The starting design was a 68-residue minibinder that sat against a phage tail protein, using three helices and their adjoining loops to cover a patch made mostly of strands and loops.

Target sequence: MITKRGQFFINGKHSSEFNVFMRNRPVSSSAGRVIELRDREGSDSIIIDKAYYKNVERKIDCYYKAPSIGDVQEWEDRITAWLDMGSYSDFITYYDEQYIYQAIVTDPPEFKGTRKTGNIVPFEFGVSLRPFKENRLGRQPILLNSTPFKITNEQKYPSKPLIKLTGSGDASFFVNNEEFKLKGLDTELIIDSALEESYRKLGGAIEHQDQVTTFLDFPELKPGENIITWSSRIKSFELTPRWRRKV

Starting binder sequence: MAFDSPEDFLDELLKDNPDKLDDSDLDEDGLNPEDVEEIRQFFDEDDPEDMAFFEEVLRLYRERLRQQ

Predicted structure:
Amino acid sequence: MITKRGQFFINGKHSSEFNVFMRNRPVSSSAGRVIELRDREGSDSIIIDKAYYKNVERKIDCYYKAPSIGDVQEWEDRITAWLDMGSYSDFITYYDEQYIYQAIVTDPPEFKGTRKTGNIVPFEFGVSLRPFKENRLGRQPILLNSTPFKITNEQKYPSKPLIKLTGSGDASFFVNNEEFKLKGLDTELIIDSALEESYRKLGGAIEHQDQVTTFLDFPELKPGENIITWSSRIKSFELTPRWRRKV
Amino acid sequence: MAFDSPEDFLDELLKDNPDKLDDSDLDEDGLNPEDVEEIRQFFDEDDPEDMAFFEEVLRLYRERLRQQ
Repeated sequence: MITKRGQFFINGKHSSEFNVFMRNRPVSSSAGRVIELRDREGSDSIIIDKAYYKNVERKIDCYYKAPSIGDVQEWEDRITAWLDMGSYSDFITYYDEQYIYQAIVTDPPEFKGTRKTGNIVPFEFGVSLRPFKENRLGRQPILLNSTPFKITNEQKYPSKPLIKLTGSGDASFFVNNEEFKLKGLDTELIIDSALEESYRKLGGAIEHQDQVTTFLDFPELKPGENIITWSSRIKSFELTPRWRRKV
Repeated sequence: MAFDSPEDFLDELLKDNPDKLDDSDLDEDGLNPEDVEEIRQFFDEDDPEDMAFFEEVLRLYRERLRQQ
């Protein structure tokens, strides 16, 4: 939990574990739409919209406080290991606590201590952020207790939910007017619209279920009101909305 | 902020750090400019509370150098 200015969470750990603080709110920009401008002889440039958004690069200015000068090298080694990640992780900051960013460290920590510097040492590192951040409320699973079920997306971008179903046989559900058919539902199915994958975890192992979900398009929750219905062979319908906002 | 008070910050800055108590190369304000810029790196220049904290750290630091 972030309780003080300058605290953050990244790579599964809270910054207080290393006595690390951000100095300030980073310089920020919004995620840019990927477009291409093409010049044409005798007319205005045309726009080619690539229909996706770029990652956002940010430099994070920090400092740490080691227990003593004698601990400085060990502390820097610990921070280096903490910020060495091979995949995106949840990034939660004191200045935007309601939203969870997806971050990967692209510039490893650069410690700015000199011979004269004591046990309080400034440093910086760089992150690349995915173009959407998730509302924390959208990470809470909701068991849908009636069909039809109405749920409102308050954000301006469609979300890519996680859906967990139980049941058996050939079934379907609708999100608004779009039907999603399930061929041979067997006990449990997890549909992840962000990854465009389906699977089940019977016995703890992930078992892909692409044969059940032959969707061309995975379900999305559009801005505004969404109406969800499902057939009686689906015995439980759990929705994790994953509300999101552009960075 | 990692520190409860400007005095706590200064105590940690100076702890086991005799080079920070060297009173050669002090400017007209009684502080080494390099040390002032190092200290500034811990504070948000756009935050009035941070800047008040920073100024109090400098005042206390001057006092300690003068008293040694």

Nothing here was measured: every structure and every effect on binding was computed.

The binder's Ala2, Phe3 and Phe42 lay across a largely nonpolar surface formed by target Phe21, Tyr63, Ile120, Pro122 and the long side chain of Lys65. Backbone hydrogen bonds tied binder Ala2 to target Tyr63, and binder Gln41 and Phe43 to target Arg23. The binder's Asp44, Asp47 and Asp50 formed salt bridges with target Arg5, and its Asp35 formed one with target Lys116.

The first design changed glutamate 38 to methionine and arginine 40 to leucine, both in the second helix, and its predicted affinity was higher than that of the start. Glu38 had hydrogen-bonded to target Thr117, whereas Met38 lay against both Thr117 and Lys116. Arg40 had held no lasting contact, and Leu40 only grazed target Arg23. Methionine may have suited the nonpolar parts of lysine and threonine, and removing an arginine may have eased repulsion from a basic site, but the effects were not separated. Both replacements were carried forward.

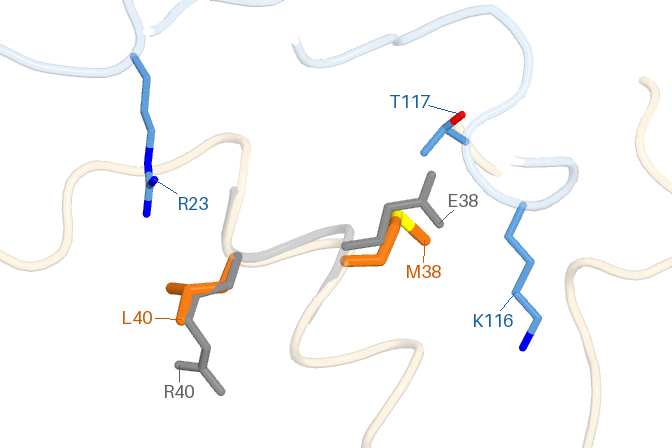
Glutamate 38 to methionine and arginine 40 to leucine beside target Arg23, Lys116 and Thr117, with old side chains gray, new ones orange and target residues blue. These views use one predicted model apiece and draw its polar contacts as dashes; the discussion ignores those that don't recur across predictions.

In silico, changing phenylalanine 3 to tyrosine and leucine 13 to methionine lowered affinity sharply relative to the best design so far. Phe3, in the opening loop, had rested on target Lys65 and Ile120, while Leu13, in the first helix, had brushed target Lys116, Thr117 and Ile120. The variant could not be placed reliably, so a penalty for burying tyrosine's hydroxyl was only one possible cause.

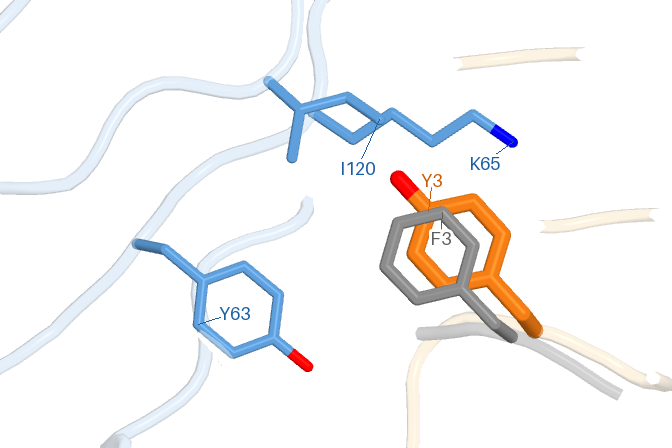
Phenylalanine 3 to tyrosine, with target Tyr63, Lys65 and Ile120.

Changing phenylalanine 9 to tyrosine and aspartate 16 to leucine severely compromised predicted affinity. Phe9, in the first helix, had just reached target Ile120, and Asp16, in the following loop, had leaned on target Ile69. Leucine might seem a natural partner for isoleucine, but no dependable binding arrangement emerged, and the loss could not be assigned to either replacement.

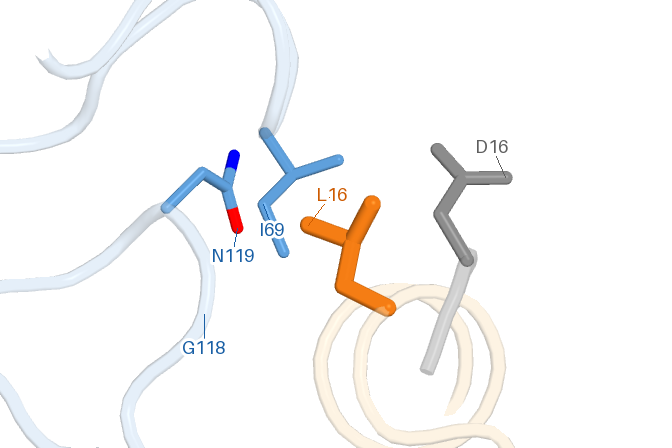
Aspartate 16 to leucine, with target Ile69, Gly118 and Asn119.

For leucine 13 to serine with phenylalanine 42 to valine, the affinity prediction was a steep decline from the best design so far. Phe42, in the second helix, had spanned target Tyr63, Ile120 and Pro122, and Leu13 had lain at the edge of the same patch. The variant's position was uncertain, but both replacements removed nonpolar bulk, which plausibly left gaps at the interface or within the binder.

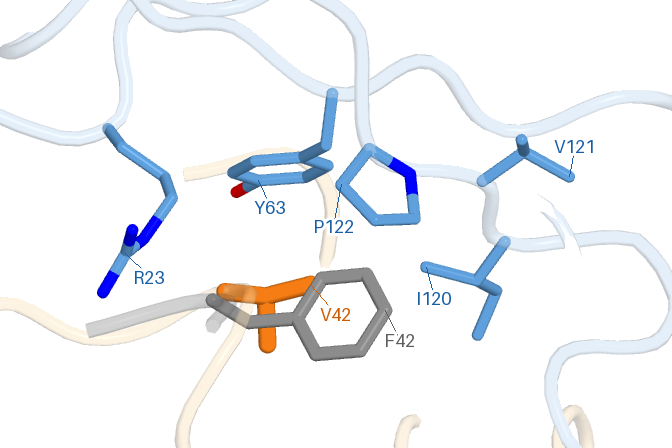
Phenylalanine 42 to valine, with target Tyr63, Ile120 and Pro122.

The binder with alanine 2 changed to leucine and phenylalanine 9 to glutamine was predicted to fall far short of the best design so far. Ala2 had sat against target Phe21 and Tyr63, and the new contacts could not be established. Since Phe9 had made so little contact with the target, a polar residue there may have disturbed the binder's own packing, although Leu2 could also have contributed.

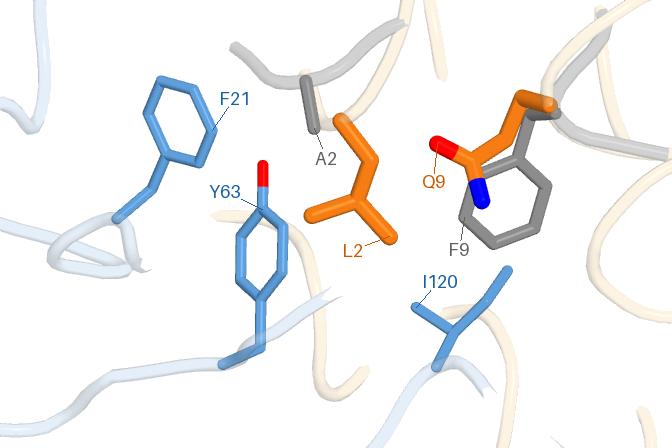
Alanine 2 to leucine and phenylalanine 9 to glutamine, laid onto the earlier design's pose, with target Phe21, Tyr63 and Ile120.

With aspartate 47 changed to asparagine, the binder appeared roughly to match the best design so far in computed affinity. This residue, in the loop before the third helix, went from a salt bridge with target Arg5 to a glancing contact. Binder Asp44 also lost its bridge to that arginine, while binder Asp19 gained contact with target Arg115. The charge at position 47 seemed dispensable, but the replacement was not kept.

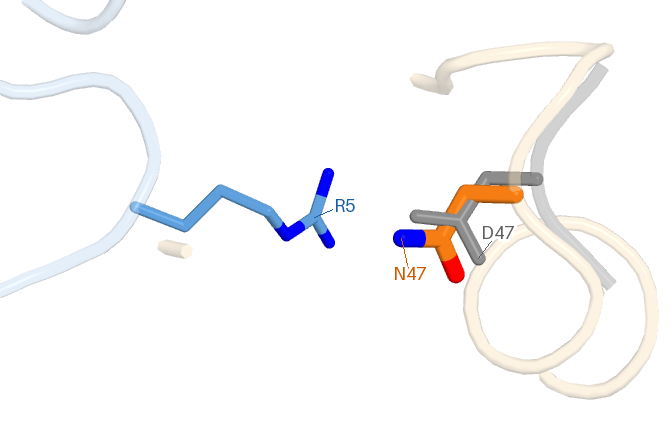
Aspartate 47 to asparagine, with target Arg5.

The design that changed alanine 2 to methionine and aspartate 47 to serine had a higher predicted affinity than the best design so far. Met2 kept the packing and backbone hydrogen bond with target Tyr63, and exchanged target Phe21 for Asn19 and Lys65. Ser47 gave up the salt bridge to target Arg5, and binder Lys20 gained packing and a hydrogen bond with target Lys116. The reach of a long, flexible side chain offered a plausible explanation, though methionine was not tested alone. Both replacements were carried forward.

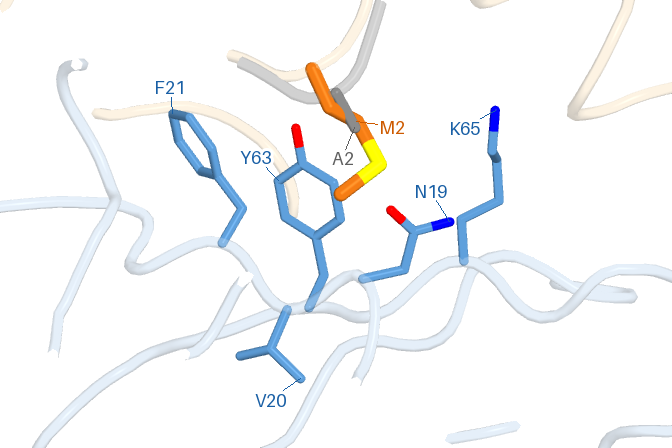
Alanine 2 to methionine, with target Asn19, Phe21, Tyr63 and Lys65.

In silico, changing methionine 2 to arginine and aspartate 44 to histidine greatly lowered affinity. Met2 had lain along target Asn19, Tyr63 and Lys65, and Asp44, just past the second helix, had paired with target Arg5 and touched Asn24. No trustworthy pose remained. Adding a positive charge while removing a negative one probably suited this basic surface poorly.

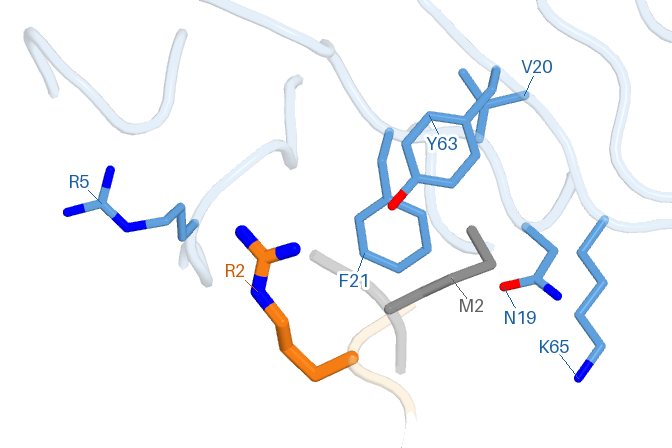
Methionine 2 to arginine, with target Asn19, Phe21, Tyr63 and Lys65.

Changing phenylalanine 3 to methionine and aspartate 44 to valine badly compromised modelled affinity. The pair removed both the ring that had covered target Lys65 and Ile120 and the carboxylate that had faced target Arg5. Either loss could have mattered, and the complex was too uncertain to distinguish them.

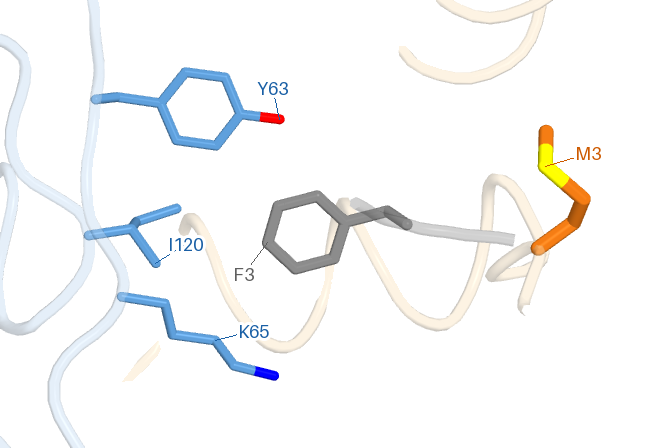
Phenylalanine 3 to methionine, laid onto the earlier design's pose, with target Tyr63, Lys65 and Ile120.

For phenylalanine 3 to valine with phenylalanine 42 to tyrosine, the computed result was a large decline in affinity. The two rings had shared target Ile120, and the new side chains could not be located with confidence. Valine presumably reached less far, while tyrosine may have pushed a hydroxyl into nonpolar surroundings.

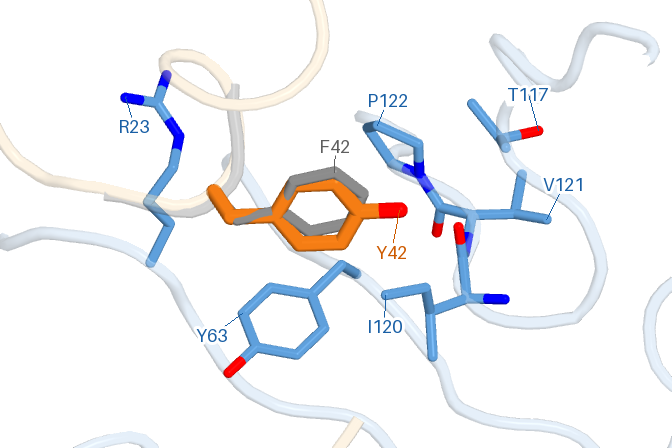
Phenylalanine 42 to tyrosine, laid onto the earlier design's pose, with target Tyr63, Ile120 and Pro122.

The binder with only aspartate 44 changed to histidine was predicted to underperform the best design so far by a wide margin. It had no reliable pose, so this replacement was damaging even without arginine at position 2. Histidine, bulkier and mostly neutral, could not reproduce the salt bridge to target Arg5 and may have fitted poorly beside target Asn24. That bridge had disappeared harmlessly in the Asn47 design, which suggested that size or loop shape mattered as well as charge.

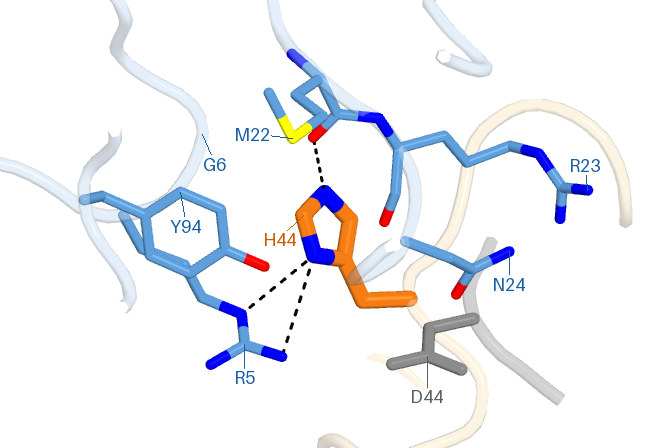
Aspartate 44 to histidine, with target Arg5, Arg23 and Asn24.

With phenylalanine 9 changed to tryptophan, the binder was expected to bind far more weakly than the best design so far. In that design Phe9 sat firmly on target Ile120, whereas Trp9 found no consistent partner. Binder Leu13 also left Ile120, and Met2 lost its backbone hydrogen bond to target Tyr63. The larger ring seemed to have unsettled its neighbors, and new polar contacts with target Arg5 and Arg23 did not compensate.

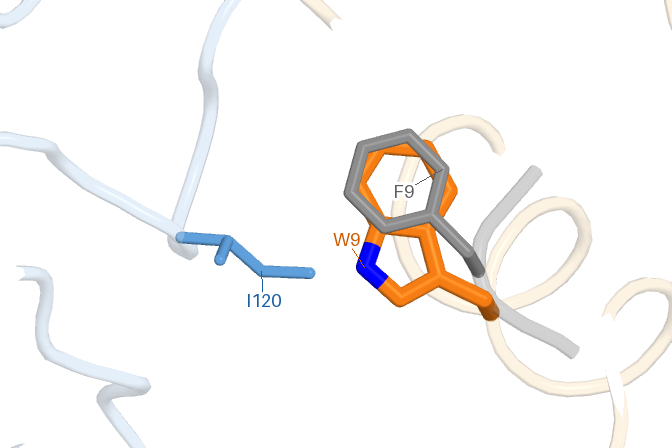
Phenylalanine 9 to tryptophan, with target Ile120.

The design that changed methionine 2 to proline had a much lower predicted affinity than the best design so far. Pro2 touched target Phe21 and Tyr63, much as alanine had, but lost target Asn19 and Lys65 and the backbone hydrogen bond to Tyr63. Proline's constrained backbone and missing amide hydrogen probably prevented pairing with the target strand.

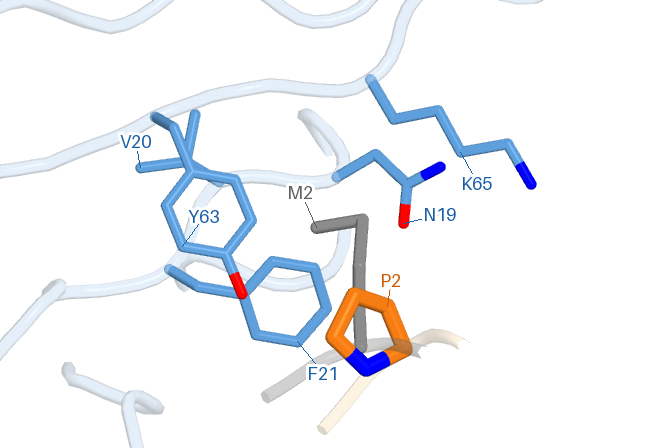
Methionine 2 to proline, with target Asn19, Phe21, Tyr63 and Lys65.

In silico, changing leucine 13 to isoleucine and asparagine 32 to glutamine caused a large drop in affinity. Leu13 had been seated on target Ile120, which Ile13 only skimmed, and binder Phe3 came away from target Lys65. In the loop before the second helix, Gln32 lost asparagine's faint contact with target Lys116. Isoleucine's branch near the backbone may have shifted the first helix, but these small contact changes did not fully explain the loss.

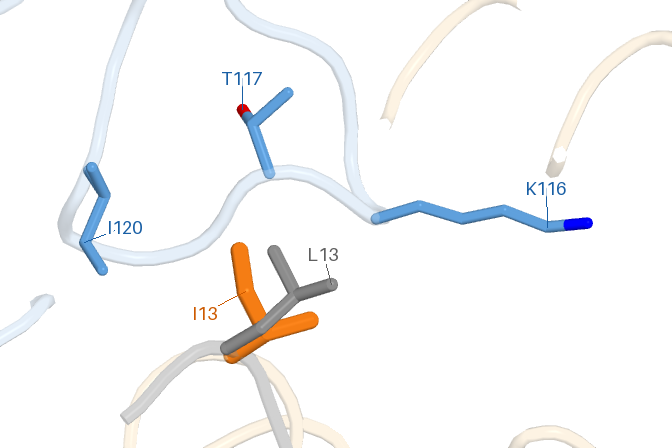
Leucine 13 to isoleucine, with target Lys116, Thr117 and Ile120.

Changing methionine 2 to tyrosine and leucine 13 to tyrosine heavily compromised predicted affinity. Tyr2 kept methionine's packing partners and added target Phe21, and Tyr13 still met target Ile120. However, the backbone hydrogen bond to target Tyr63 vanished, binder Phe3 left target Lys65, and binder Met38 traded target Lys116 for Pro122. The bulky rings may have made their contacts at the expense of the overall fit.

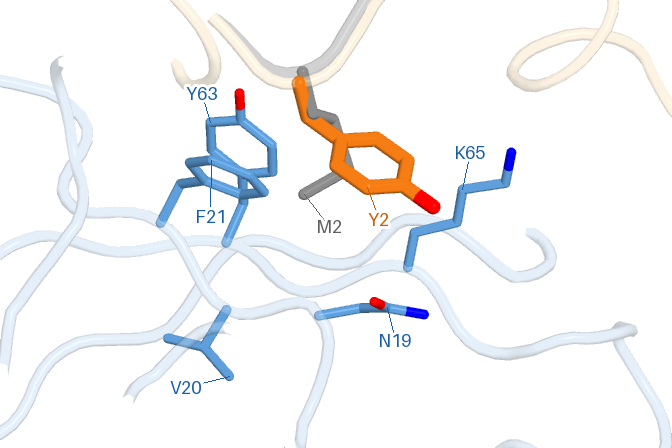
Methionine 2 to tyrosine, with target Asn19, Phe21, Tyr63 and Lys65.

For aspartate 16 to asparagine, the affinity prediction was an improvement over the best design so far. In that design Asp16 no longer held a stable contact, whereas Asn16 settled against target Ile69. Binder Asp22 also took over from Lys20 in contacting target Lys116. A neutral amide was probably easier to place beside a hydrocarbon side chain than a charged carboxylate. Leucine here had also been neutral, but its effect was confounded by tyrosine at position 9. Asn16 was kept.

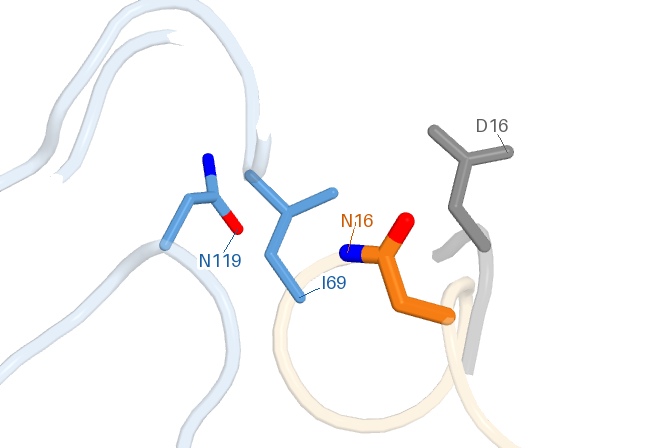
Aspartate 16 to asparagine, with target Ile69 and Asn119.

The binder with phenylalanine 3 changed to tyrosine and serine 47 back to aspartate was predicted to bind much less well than the best design so far. Tyr3 held on to target Ile120 but lost Lys65, and binder Phe9 and Leu13 both slipped off Ile120. Asp47 regained its salt bridge to target Arg5, and binder Glu12 formed one with target Lys65. The added ion pairs apparently could not offset the disturbed packing, for which the new hydroxyl was a likely but unproven cause.

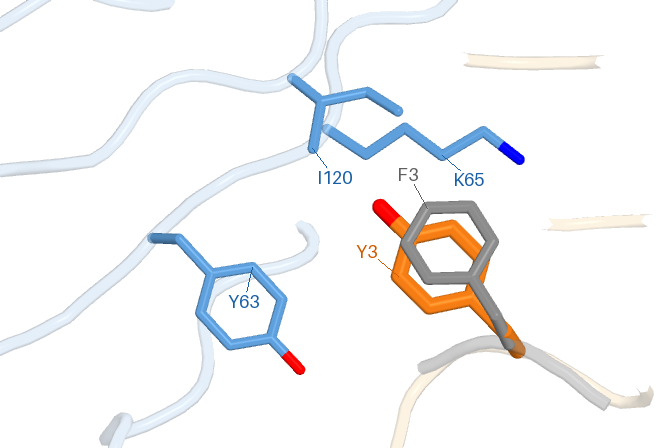
Phenylalanine 3 to tyrosine, with target Tyr63, Lys65 and Ile120.

The best design overall combined alanine 2 to methionine, aspartate 16 to asparagine, glutamate 38 to methionine, arginine 40 to leucine and aspartate 47 to serine. Its interface was modelled with confidence, and it was predicted to bind far better than the start.

Final binder sequence: MMFDSPEDFLDELLKNNPDKLDDSDLDEDGLNPEDVEMILQFFDEDSPEDMAFFEEVLRLYRERLRQQ

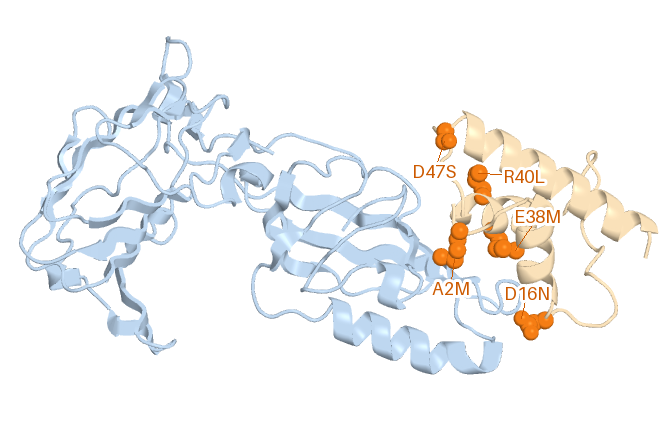
The whole final complex, with the target pale blue, the binder pale orange and the side chains that differ from the start as orange spheres.

The predictions favored a closely fitted nonpolar cluster around target Ile120, supplied by binder Phe3, Phe9, Leu13 and Phe42. Every design that altered one of these fared far worse, although only position 9 was changed alone. At binder position 2, they favored a flexible, uncharged methionine with its backbone free to hydrogen-bond to target Tyr63. They also favored a neutral Asn16 beside target Ile69 and, as a pair, Met38 against target Thr117 with Leu40 nearby.

Around that center, the favored binder kept its backbone hydrogen bonds from Gln41 and Phe43 to target Arg23, offered Asp44 and Asp50 to target Arg5, and offered Asp22 and Asp35 to target Lys116. Position 47 did not need a charge. The predictions argued most directly against proline at binder position 2, tryptophan at 9 and histidine at 44, and more tentatively against adding hydroxyls to the cluster, changing the size or branching of its side chains, or bringing more positive charge to this basic surface.